Client: The target is a putative pre-16S rRNA nuclease from Verrucomicrobiota.

Target sequence: MNYLGIDWGEKRIGLAFADEIGIAMPLQAAVAASKKERMRHIAEMITQRRAQELVVGYPLNMDGSIGFKAKEVDVFIEELEKRFRLPIHRVDERLSSHSVEQGLRGQKKKPTRQSGEIDSRAAALILQDFIEERSIRSGL

Starting nanobody: QVQLQESGGGLVQAGGSLRLSCAVSGITFSRYYMYWYRQAPGKQRELVAIIRPSGRTNYADSAKGRFTISRDNTKNTVYLQMDNLKPEDTAVYYCNAFRGRENYWGQGTQVTVSS

Consultant: All the structures and binding outcomes here are computed predictions, not measurements.

Client: Numbering sequentially along each chain, what does Y35V in the nanobody's CDR1 do?

Consultant: Predicted binding is weaker than for the starting design, our reference. The tyrosine lies against target D92 and hydrogen-bonds to it. Valine is shorter and has no hydroxyl, which may explain the loss, though the variant has no reliable pose to inspect.

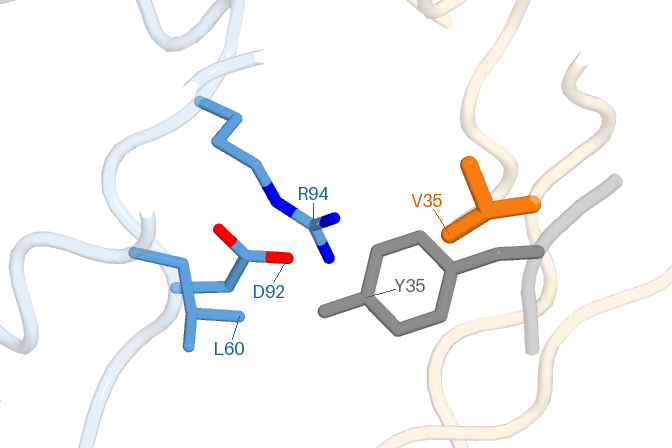
Y35V near target L60, D92 and R94, with the old side chain gray, the new one orange and target residues blue. Each close-up shows one of several predicted models, with close polar atoms joined by dashes; the description keeps to bonds found in a majority of the models.

Client: What about Y33W+F98Y+N103W?

Consultant: Computed binding goes down sharply. In the reference, CDR1's Y33 rests on target D92. In CDR3, F98 sits against target Y58, L60 and R90, while N103 grazes target G64 and I66. All three side chains grow, so crowding is plausible, but the new contacts are uncertain.

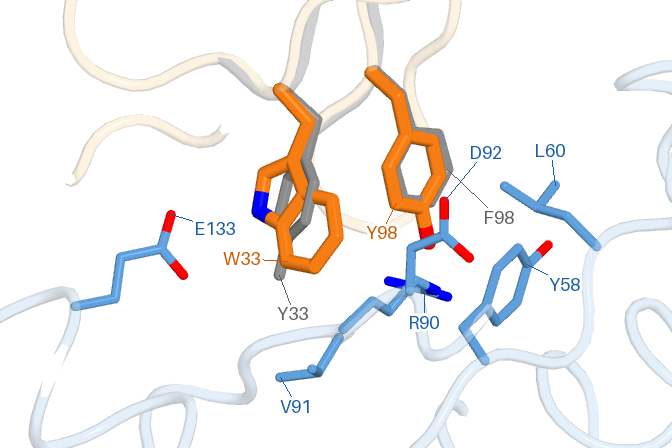
Y33W and F98Y overlaid on the reference pose, near target Y58, L60, R90 and D92.

Client: And Y33E+R52P+F98S?

Consultant: The predicted effect is strongly negative, with no dependable pose. Two aromatic rings go, as does the CDR2 arginine that forms a salt bridge with target D129. Glutamate may also repel target D92, but these effects cannot be separated.

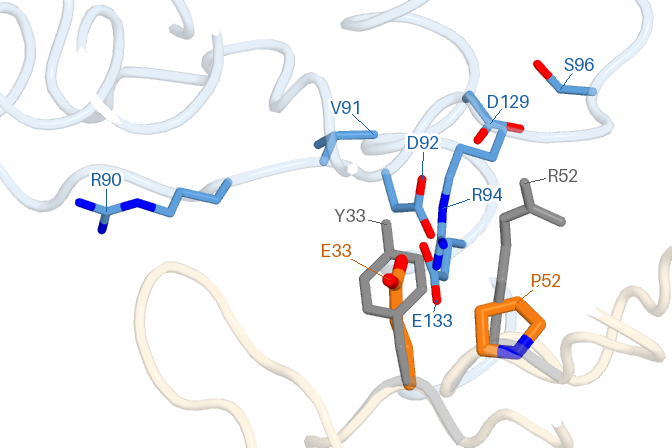
R52P and Y33E overlaid on the reference pose, near target D92, D129 and E133.

Client: How does Y35D fare?

Consultant: Predicted binding is much weaker, a bigger drop than with valine. The variant's placement is unresolved, but a likely reason is that a negative charge replaces the hydrogen-bond donor beside the target's negative D92.

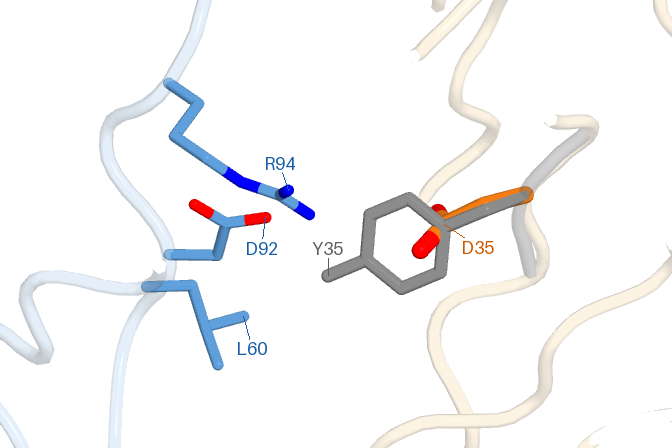
Y35D overlaid on the reference pose, near target L60, D92 and R94.

Client: What happens with R31H+Y59I+F98P?

Consultant: Computed binding is essentially unchanged, so the reference stays. In CDR1, histidine removes a positive charge near target R137. CDR2 position 59 only brushes target L95 either way. Proline at 98 keeps the contact with target L60 but gives up Y58 and R90, while binder S54 trades packing for hydrogen bonds with target E133. Gains and losses may cancel.

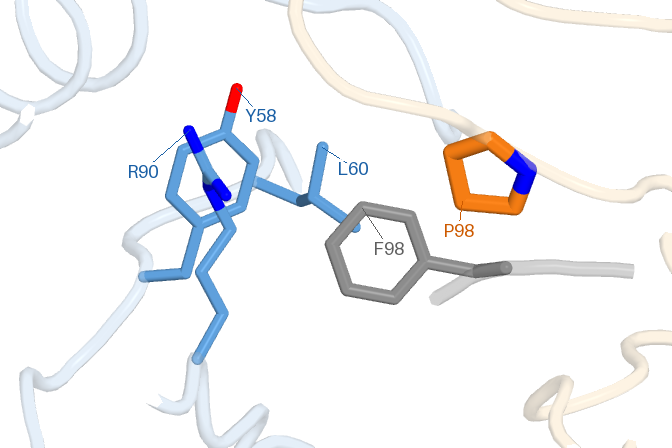
F98P beside target Y58, L60 and R90.

Client: What does G100L do in CDR3?

Consultant: It is predicted to diminish binding greatly. The glycine hardly meets target R90, and the variant cannot be placed with confidence, so contacts don't explain this. The loop may need glycine's flexibility, or the site may disfavor a branched hydrophobic side chain.

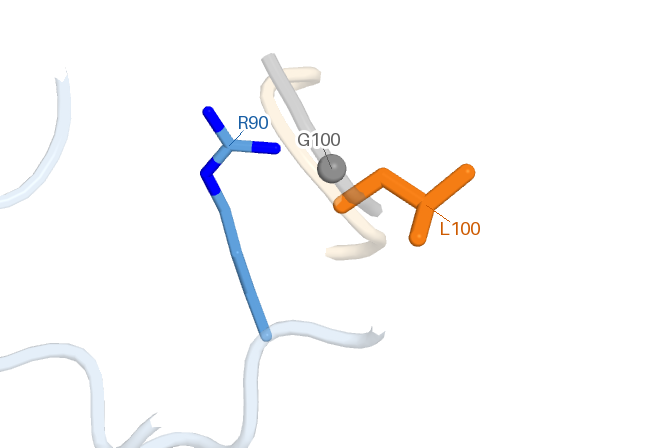
G100L beside target R90.

Client: How about P53I+S54N+R101G?

Consultant: Computed binding goes down steeply, and the pose is uncertain. In the reference, CDR2's P53 and S54 lean on target E133. CDR3's R101 forms salt bridges with target E78 and E81, though it also lies near the like-charged R90. Removing a proline and adding a glycine could loosen both loops, but no single mutation can be blamed.

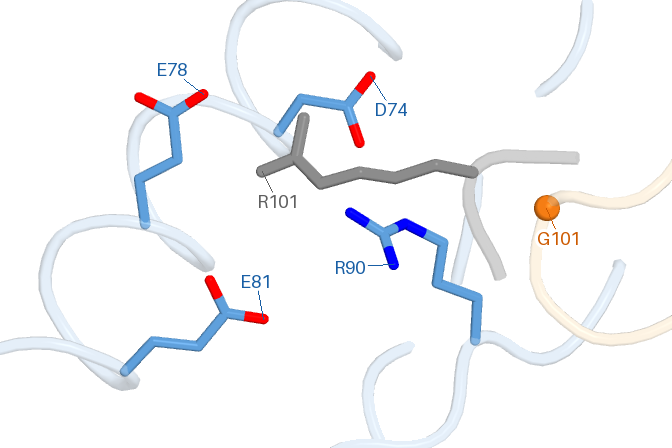
R101G among target D74, E78, E81 and R90.

Client: And Y35F?

Consultant: The predicted effect is negative, with no trustworthy pose. Phenylalanine keeps the ring and lacks only the hydroxyl. Together with valine and aspartate, this suggests that the hydrogen bond from binder Y35 to target D92 matters.

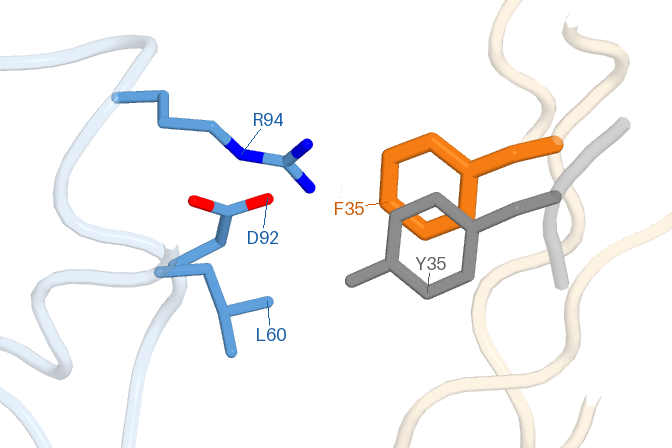
Y35F near target L60, D92 and R94.

Client: What comes of Y33H?

Consultant: Predicted binding is weaker. Histidine's smaller, more polar ring may cover target D92 less well than tyrosine does, although its actual contacts remain unsettled.

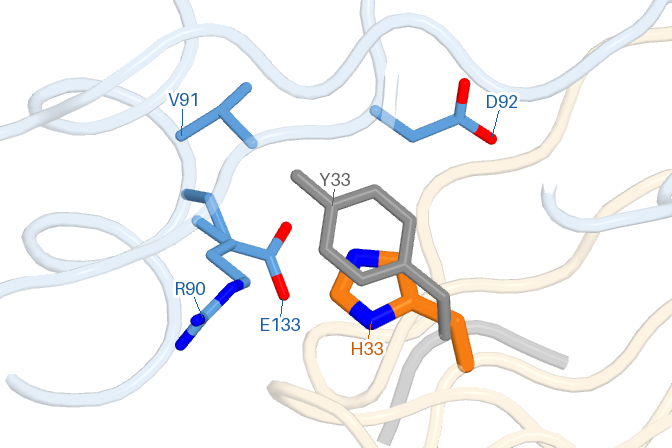
Y33H near target R90, V91, D92 and E133.

Client: What about S54E+R56G+R101F?

Consultant: Together they are predicted to diminish binding severely, and no clear pose emerges. CDR2's R56 normally pairs with target D129 and E132 and touches I136. Removing it while adding glutamate near target E133 probably suits that acidic helix poorly. Phenylalanine also cannot make the salt bridges of binder R101.

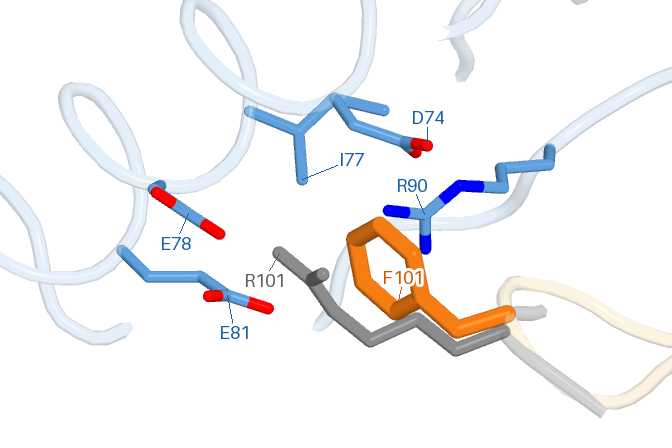
R101F overlaid on the reference pose, near target E78, E81 and R90.

Client: And Y33D?

Consultant: Computed binding goes far down, further than with histidine. The geometry is uncertain, but aspartate removes the ring altogether and would bring a like charge toward target D92.

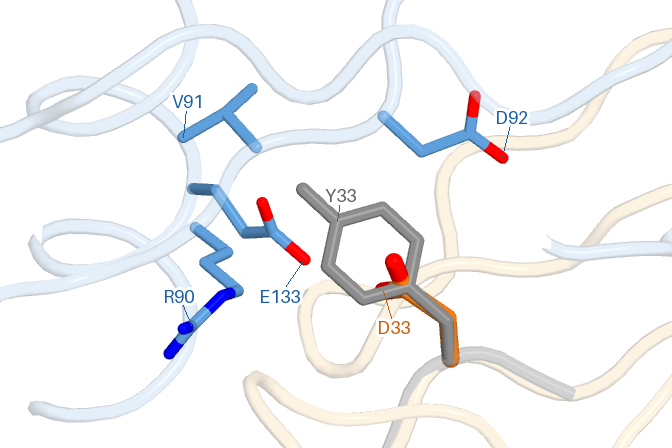
Y33D overlaid on the reference pose, near target R90, D92 and E133.

Client: What does N58D+G100Q+R101S do?

Consultant: Predicted binding is much stronger, and this variant becomes the reference. CDR2 position 58 rests on target L95 before and after. Glutamine at 100 gains hydrogen bonds to target R90 and the backbone of I88, so glycine is not essential there. Serine at 101 only skims the target, giving up the salt bridges to E78 and E81 but removing a positive charge beside R90. A better match to target R90 plausibly drives the gain, though no mutation is tested alone.

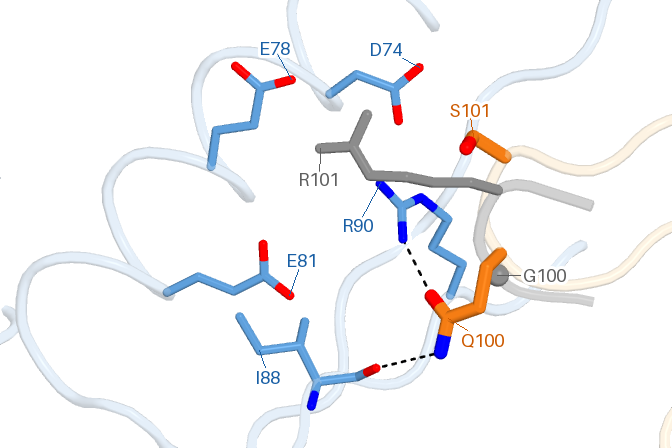
R101S and G100Q with target E78, E81, I88 and R90.

Client: On that background, what about D58Y?

Consultant: It is predicted to boost binding, and is carried into the reference. The new tyrosine lies against target R94 as well as L95, probably offering them a broader surface than aspartate. Nearby contacts shift: binder Y33 moves from target D92 to L95, binder R52 also reaches L95, and binder P53 meets target R137. Binder Y35 keeps its hydrogen bond to target D92 but loses the packing, and binder L47 no longer rests on target M62.

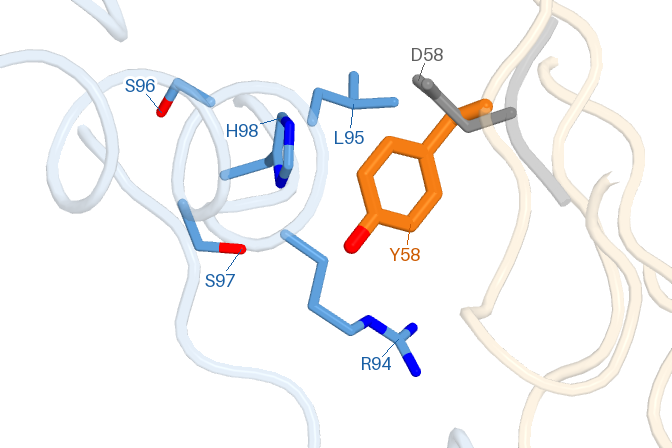
D58Y beside target R94, L95, S97 and H98.

Client: How does S54H+R56H+Q100E compare?

Consultant: The predicted effect is heavily negative. In the current reference, binder S54 hydrogen-bonds to target E133, binder R56 forms salt bridges with target D129, E132 and E133, and binder Q100 bonds to the backbone of target R90. The variant has no convincing pose. Mostly neutral histidine is probably a poor substitute for arginine, and glutamate lacks glutamine's side-chain donor.

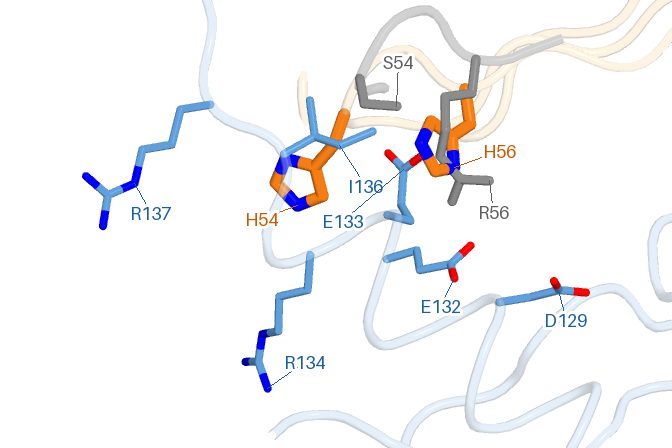
R56H and S54H near target D129, E132, E133 and I136.

Client: And Y33F+R56K+N103I?

Consultant: Predicted binding is far weaker, with the arrangement left in doubt. Phenylalanine retains a ring for target L95 but drops the hydroxyl. Lysine keeps the charge but not arginine's broad hydrogen-bonding group. Isoleucine replaces an asparagine that now bonds to the backbone of target G64 and touches I66. Any of these could contribute.

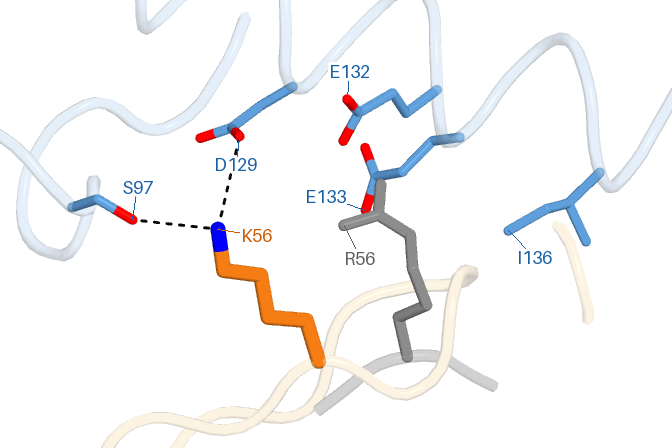
R56K near target D129, E132, E133 and I136.

Client: What happens with R31E+R56M+N103Q?

Consultant: Computed binding goes down. Binder E31 gains a salt bridge with target R137, as does binder R45 with target D63, and binder Q103 preserves the asparagine's contacts. Methionine still lies against target E132 and I136 but loses arginine's salt bridges and backbone hydrogen bond. That loss seems to outweigh the gains.

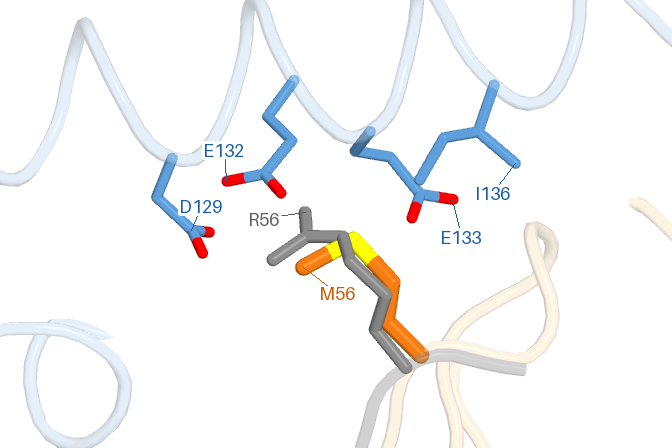
R56M beside target D129, E132, E133 and I136.

Client: What about I50T in CDR2?

Consultant: The predicted effect is negative. Isoleucine presses against target L95, which the smaller, polar threonine scarcely reaches. Binder Y33 and R52 also lose their packing with L95, and binder L47 with target R94, suggesting that I50 supports the whole cluster.

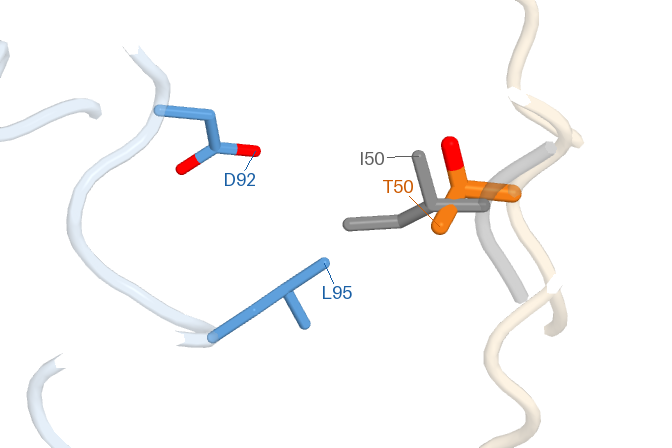
I50T near target D92 and L95.

Client: Which design comes out best overall?

Consultant: The one carrying N58Y+G100Q+R101S, whose predicted binding is much stronger than the starting nanobody's.

Its sequence: QVQLQESGGGLVQAGGSLRLSCAVSGITFSRYYMYWYRQAPGKQRELVAIIRPSGRTYYADSAKGRFTISRDNTKNTVYLQMDNLKPEDTAVYYCNAFRQSENYWGQGTQVTVSS

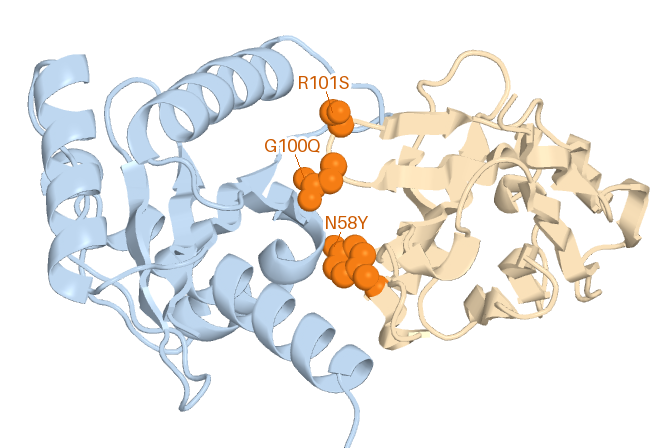
The whole final complex, with the target pale blue, the binder pale orange and side chains that differ from the start as orange spheres.

Client: What does this target want from a binder?

Consultant: The predictions favor hydrophobic and aromatic side chains around target R94 and L95, supplied by binder I50, Y58 and Y33, and a tyrosine at 35 to hydrogen-bond with target D92. Facing the target's acidic D129, E132 and E133, they favor arginine at 56, supported by binder R52 and S54. Near target R90, they favor neutral polar residues, glutamine at 100 and serine at 101. Those last two patches are judged only from combined mutations. Binder Y37, R45, N103 and W105 complete the modelled interface along the target loop from D63 to I66.

The predictions argue against acidic residues at binder 33 or 35, removing the hydroxyl at 35, threonine at 50 and leucine at 100. Every variant that replaces binder R56, even with lysine, is also predicted to bind more weakly.